Shaping a minibinder for a RelE/ParE family toxin

A phenylalanine, next to a second one in a loop, is the landmark of this site on a type II toxin-antitoxin system RelE/ParE family toxin from the Chryseobacterium group. All structures and binding outcomes here are computed estimates, and none has been measured.

The target sequence is: MLYFKVMKIEITPEFQAKLKRQIIYISQDKPLAAKNLSKLIYSEIRKNGNMAFKHKISKFFRSDQIRELIVKGSSIIYEIVRSENKIVVFGFHKWEEELRE

The starting 83-residue binder is: QRSPRSERELIALVAEGLFPPPDDDFSFRSADDGSSDRYALLSLRYALARNGVSLAEIDRQLGKYENSDPDEFLNDLKRRFLQ

Computed backbone of the complex, before any changes:
Amino acid sequence: MLYFKVMKIEITPEFQAKLKRQIIYISQDKPLAAKNLSKLIYSEIRKNGNMAFKHKISKFFRSDQIRELIVKGSSIIYEIVRSENKIVVFGFHKWEEELRE
Amino acid sequence: QRSPRSERELIALVAEGLFPPPDDDFSFRSADDGSSDRYALLSLRYALARNGVSLAEIDRQLGKYENSDPDEFLNDLKRRFLQ
């Protein structure tokens, strides 16, 4: 048929900087957990190329093309750019999930 | 070797996981790309909204601050709204 099955995925410097900062912070005490979280986040983003329209529309924007993927207490925000058959992953927000223990 | 066992070694190991080589599935946008300003602003809107600033107030603040320095603007907003 005429259409592609998988969208191309672009990662912005803003997303990279925020994720790197969080991973470095975690890695100071829990380096294996930081590595596993990084791998999990990119693995879920890779899957998102097949399922970009399945994730919830972000209520923080006035566009139905900006969506949020939730991965282990973190929100990953992306824009679907249909005209270029791609998603642009631009936002990262870690929920206030602190270990008090 | 770039760093000792300390923080630099951990950063290098983690950075390898954060920057996979470009392939058909991924590409990484350059910070020099002119469209990077769009996604910097969208990221700022998201941060403000997550911190309880209404969308109307975000629009009003961004409309007031049509200056050329997004970093100065971001720092000012953080100081005023994101304690």

The landmark is the target's Phe60, which, with Phe61, meets the binder's second helix. A binder strand pairs with the target's Ile9 and Ile11, and the loop before that strand reaches Leu19 and Lys20 on a target helix. Each step changes the baseline, the best design so far.

Step 1. What do I11A, in the binder's first helix, and L18W, in the following loop, do?

Result: Computed binding goes up, and this becomes the baseline. Binder Leu18 lay against the target's Leu19 and Lys20. Trp18 instead rests on Ile23, Ala34 and Lys35, with a backbone hydrogen bond to Ser38. Binder position 11 has no steady contact either way, so the broad indole ring is the likelier cause, though it is not tested alone.

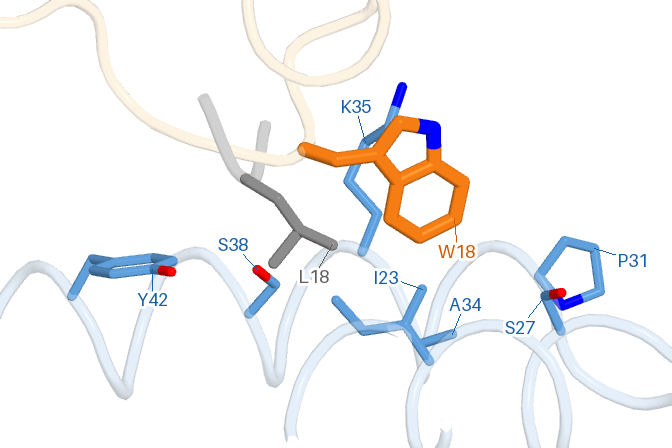
L18W near the target's Ile23, Ala34, Lys35 and Ser38, with the old side chain gray, the new one orange and target residues blue. Here and below, any dashes link polar atoms that lie close in one sampled model; the text counts only contacts that most of the models share.

Step 2. What follows from D24P and R29G, flanking the binder's strand, with A49K and R50L in its second helix?

Result: This is expected to be a much weaker binder. Gly29 keeps the backbone bond to the target's Ile11 but loses arginine's packing and its salt bridge with Glu10. Leu50 gives up the target's Phe60 and the hydrogen bond to His93. These losses may add up, and proline and glycine could also disturb the strand.

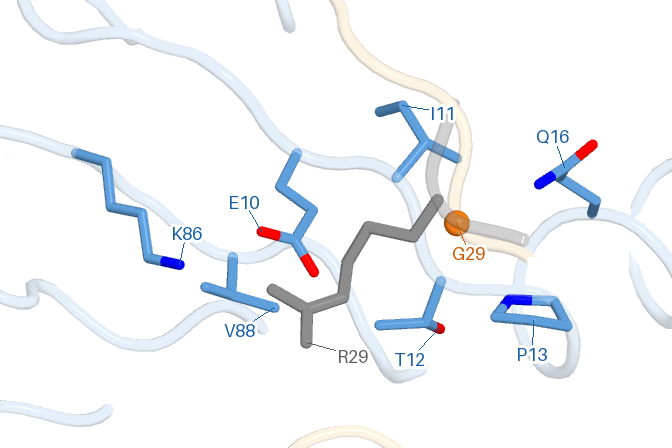
R29G beside the target's Glu10, Ile11 and Thr12.

Step 3. How does the binder fare with F19N, R29F and A31F in its loops, plus R50Q?

Result: The predicted effect is strongly negative. Binder Phe29 spreads over the target's Glu10, Thr12, Pro13 and Val88, while Phe31 stays on Pro13. However, small, polar Asn19 lacks the old ring's contacts with target Gln16 and Tyr42, and Gln50 makes no hydrogen bond to His93. The added rings apparently cannot compensate.

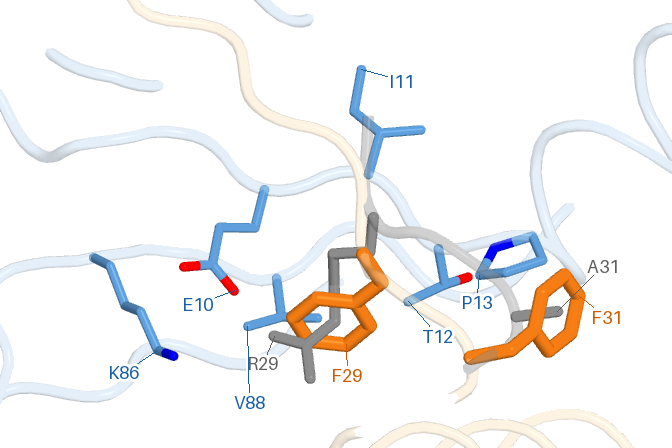
R29F and A31F near the target's Thr12, Pro13 and Val88.

Step 4. What about D25Y in the strand and A40H in the second helix?

Result: Computed binding is about the same, so the baseline stays. Binder Tyr25 keeps the backbone pairing with the target's Ile9 and reaches Val6. His40 forms hydrogen bonds with target Glu14, which alanine only grazed. New contacts need not bring a predicted gain.

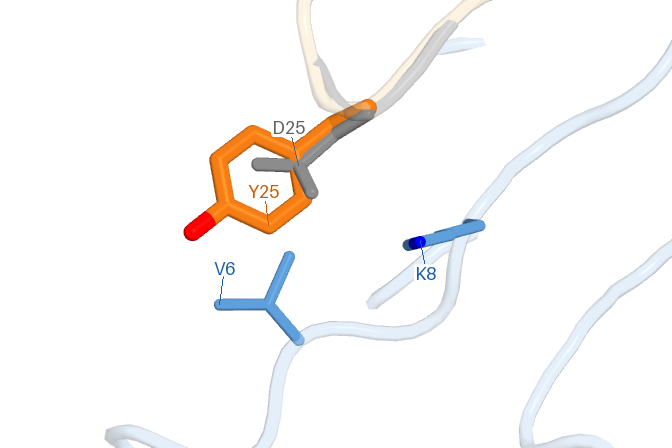
D25Y beside the target's Val6 and Lys8.

Step 5. What happens with F19L and S27F, together with L42E and A49S in the second helix?

Result: The set is predicted to destabilize the complex greatly. Binder Glu42 puts a charge against the target's Phe61 and Phe90, a greasy surface that probably suits leucine better. Leu19 keeps target Tyr42 but loses Gln16, and Arg50 leaves His93. Phe27 preserves the strand pairing and adds contact with target Glu10.

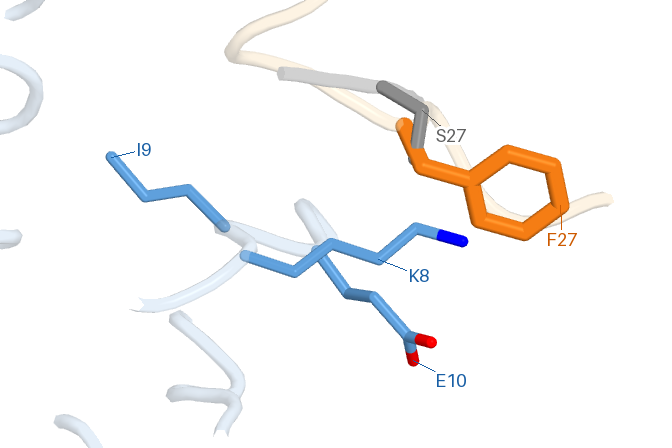
S27F beside the target's Lys8, Ile9 and Glu10.

Step 6. How do W18E in the loop and Y39M in the second helix compare with the baseline?

Result: Computed binding goes down sharply. Binder Glu18 retains none of tryptophan's contacts. Met39 still lies on the target's Thr12, Val88 and Phe90, but has no hydroxyl to bond with Glu79. Losing either aromatic side chain could account for the drop.

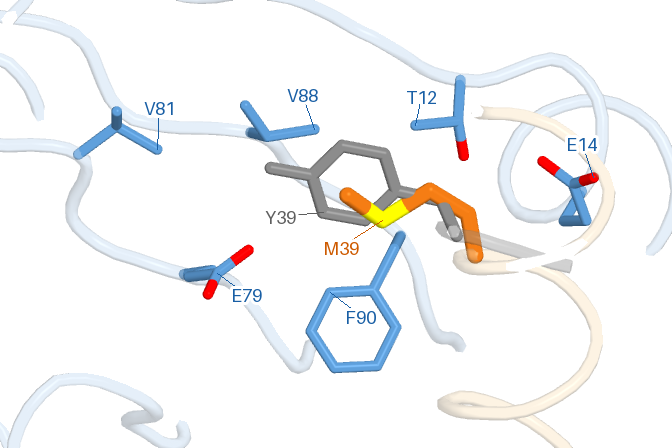
Y39M among the target's Thr12, Glu79, Val88 and Phe90.

Step 7. What comes of S27R and R29M, with D37V and N51R in the second helix?

Result: This is expected to be a stronger binder, and all four changes enter the baseline. The salt bridge to the target's Glu10 now comes from binder Arg27. Met29 lies on target Thr12 and Pro13, and the old arginine's positive charge near Lys86 is gone. Moving the charge plausibly keeps attraction while easing repulsion. Binder positions 37 and 51 make no steady contact, though they may contribute indirectly.

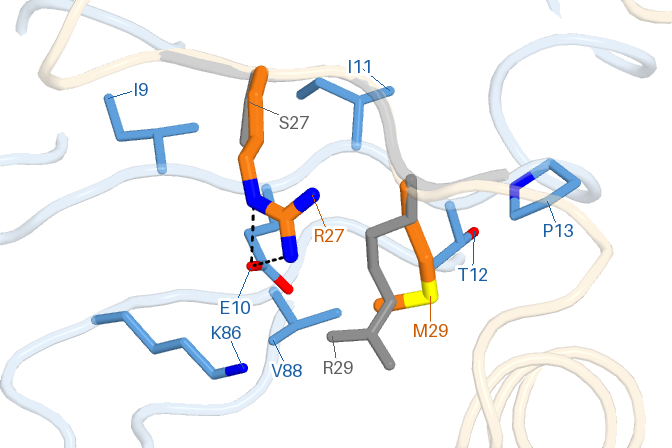
S27R and R29M near the target's Glu10, Thr12, Pro13 and Lys86.

Step 8. What is the effect of D24W, before the strand, and D59W, in the third helix?

Result: The predicted effect is heavily negative, and the binder cannot be placed on the target with confidence. Binder Asp24 had a backbone hydrogen bond to the target's Lys8, and Asp59 a salt bridge with Arg62. Bulky rings may suit these polar spots poorly, but their contacts are unknown.

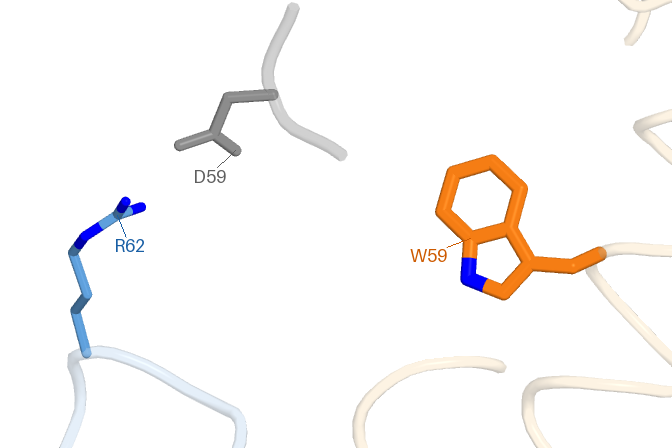
D59W near the target's Arg62, with the variant laid onto the earlier design's pose.

Step 9. Where do E9G in the first helix, D23S in the loop, and Y46K and A49L in the second helix lead?

Result: Computed binding goes down. Binder Gly9 and Ser23 lose salt bridges with the target's Lys20 and Arg46, respectively. Lys46 gains one with target Glu98, but abandons Phe60, Phe61 and Ile77, which tyrosine's flat ring covered. Leu49 stays on Phe60. The new charge pair seems a poor exchange.

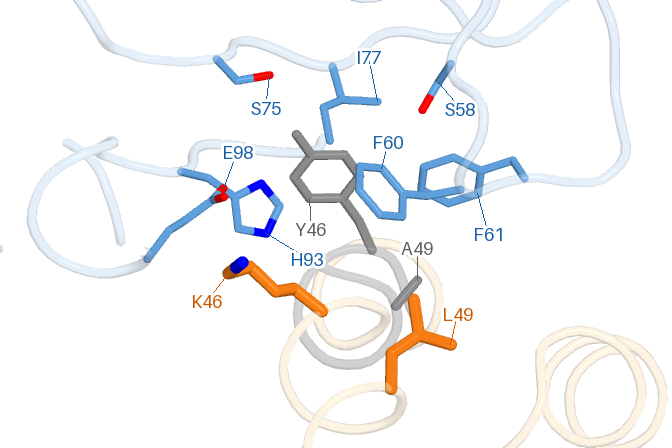
Y46K and A49L near the target's Phe60, Phe61, His93 and Glu98.

Step 10. What do L44M in the second helix and K78R in the fourth do?

Result: The pair is predicted to stabilize the complex and joins the baseline. Neither binder position touches the target steadily, before or after. Binder Tyr46 even loses a hydrogen bond to target Glu68, so the contacts do not explain the gain.

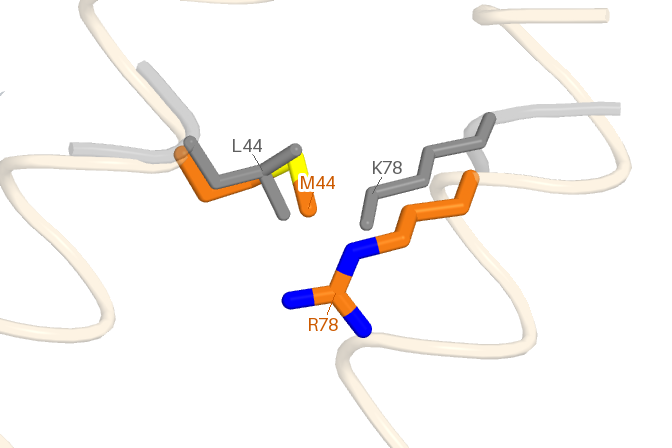
L44M and K78R, with no target residue close enough to draw.

Step 11. How about L13A in the first helix with D24E?

Result: A weaker binder is expected. Ala13 no longer reaches the target's Lys20, whose long hydrocarbon stem can support a leucine, and binder Glu9 loses its salt bridge to that lysine. Glu24 keeps aspartate's charge but loses the backbone bond to target Lys8. Either change could be responsible.

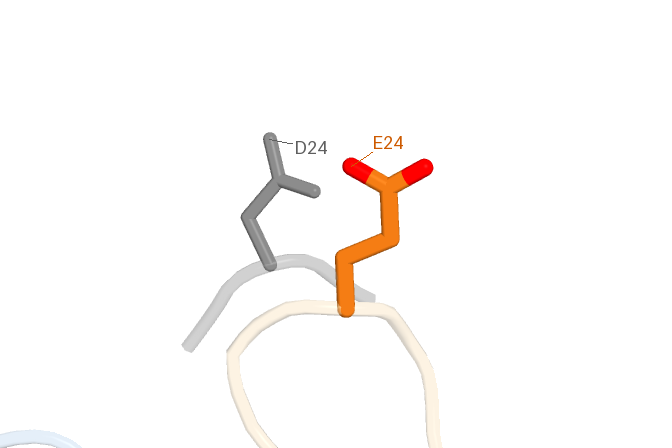
D24E, with no target residue close enough to draw.

Step 12. What happens when E9M is paired with A47D in the second helix?

Result: Computed binding falls steeply. Neutral binder Met9 cannot keep the salt bridge with the target's Lys20. Asp47 forms one with target Lys18, where alanine had no steady contact. The bridges may be unequal in value, or aspartate may unsettle the helix, so the size of the drop is not fully explained.

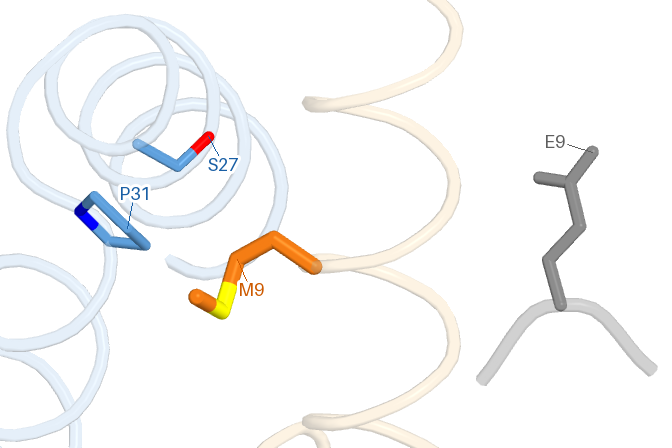
E9M near the target's Ser27 and Pro31, with the old binder laid onto the new pose.

Step 13. How do L13M and, in the strand, F26L fare?

Result: The predicted effect is negative. Binder Met13 loses leucine's contact with the target's Lys20. Leu26 keeps target Ile9, Ile11 and Arg46 but falls short of Tyr42, and neighboring Arg27 loses its salt bridge to Glu10. This step alone cannot separate the two changes.

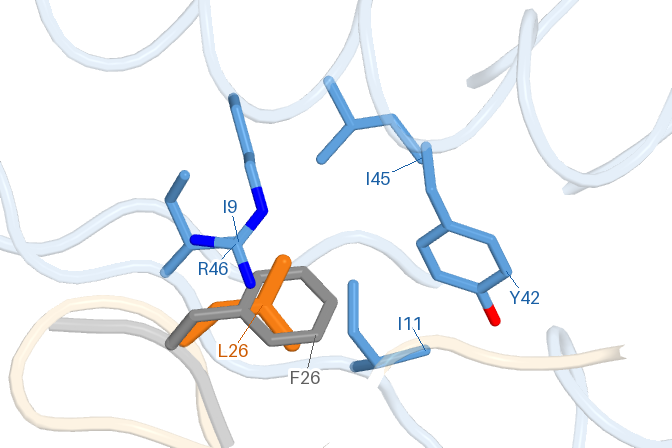
F26L among the target's Ile9, Ile11, Tyr42 and Arg46.

Step 14. What if F26L comes instead with E66R, in a later loop?

Result: Computed binding is essentially unchanged, and the baseline stays. Binder Leu26 again lacks the target's Tyr42, and the Glu10 bridge again disappears. Binder position 66 has no steady contact either way. Unless E66R hides a loss, leucine is tolerated at 26, which points to L13M as the costly change in step 13.

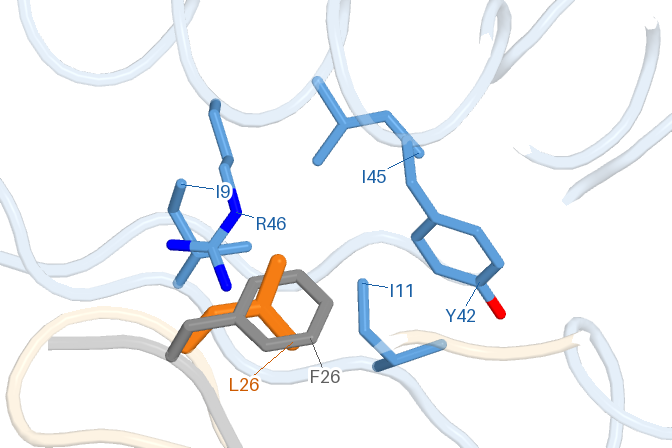
F26L beside the target's Ile9, Ile11 and Tyr42.

Step 15. What follows from L13E and E16H in the first helix, with Y46H and R50Q in the second?

Result: These changes are predicted to destabilize the complex. Binder Glu13 makes no steady contact with the target's Lys20 despite their opposite charges, and His16 loses the backbone bond to Lys35. His46 keeps tyrosine's packing partners and bonds to target Glu68, while Gln50 again lacks the hydrogen bond to His93. No single change can be blamed.

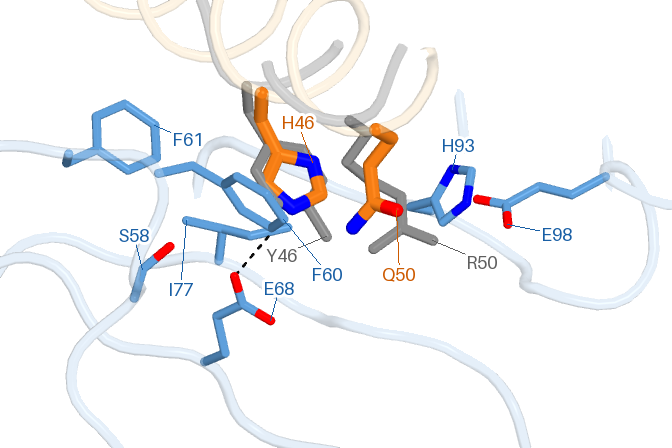
Y46H and R50Q near the target's Phe60, Glu68 and His93.

Step 16. What do S6E in the first helix and L55E in the third bring?

Result: Computed binding goes down. Binder Leu55 only brushed the target's Phe60 and Arg62, whereas Glu55 forms a salt bridge with Arg62. Position 6 has no steady contact either way, but binder Glu9 loses its bridge to target Lys20, which may outweigh the new one.

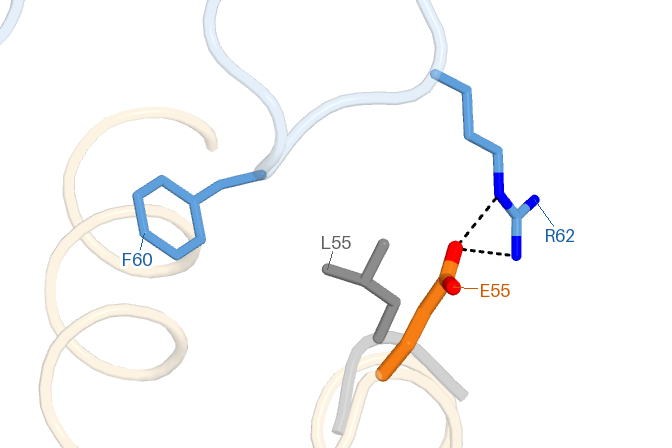
L55E beside the target's Phe60 and Arg62.

The best design comes from step 10 and carries I11A, L18W, S27R, R29M, D37V, L44M, N51R and K78R. It is expected to be a much stronger binder than the start, and its interface is predicted with confidence.

Its sequence is: QRSPRSERELAALVAEGWFPPPDDDFRFMSADDGSSVRYALLSMRYALARRGVSLAEIDRQLGKYENSDPDEFLNDLRRRFLQ

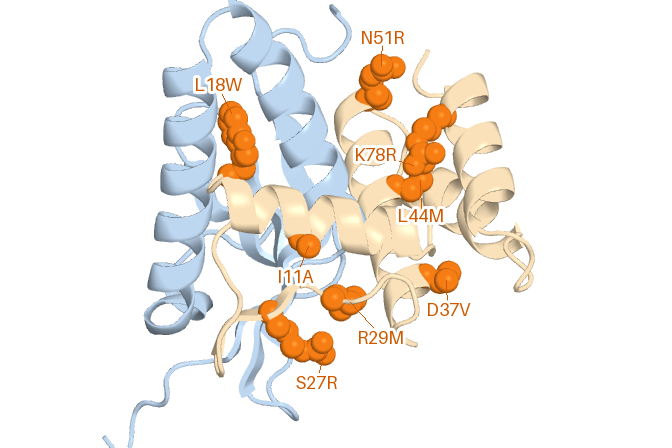
The final complex, with the target pale blue, the binder pale orange and side chains that differ from the start as orange spheres.

What does this target want? The predictions favor a strand paired with its Ile9 and Ile11, with hydrophobic Phe or Leu at binder position 26, Arg27 facing target Glu10, and uncharged Met29 on Thr12 and Pro13. They favor large rings in the preceding loop, with binder Trp18 on target Ile23, Ala34 and Lys35, and Phe19 on Gln16 and Tyr42. Binder Glu9 and Leu13 supply charge and packing for target Lys20. In the second helix, the favored set is Tyr39 bonding to target Glu79, Leu42 and Tyr46 covering the surface around Phe60, Phe61 and Phe90, and Arg50 bonding to His93.

The predictions disfavor designs that put charges at binder positions 18, 42 or 46, replace Leu13 or Asp24, or trade established contacts for a new salt bridge. Because every change came with others, these preferences for single positions remain inferences.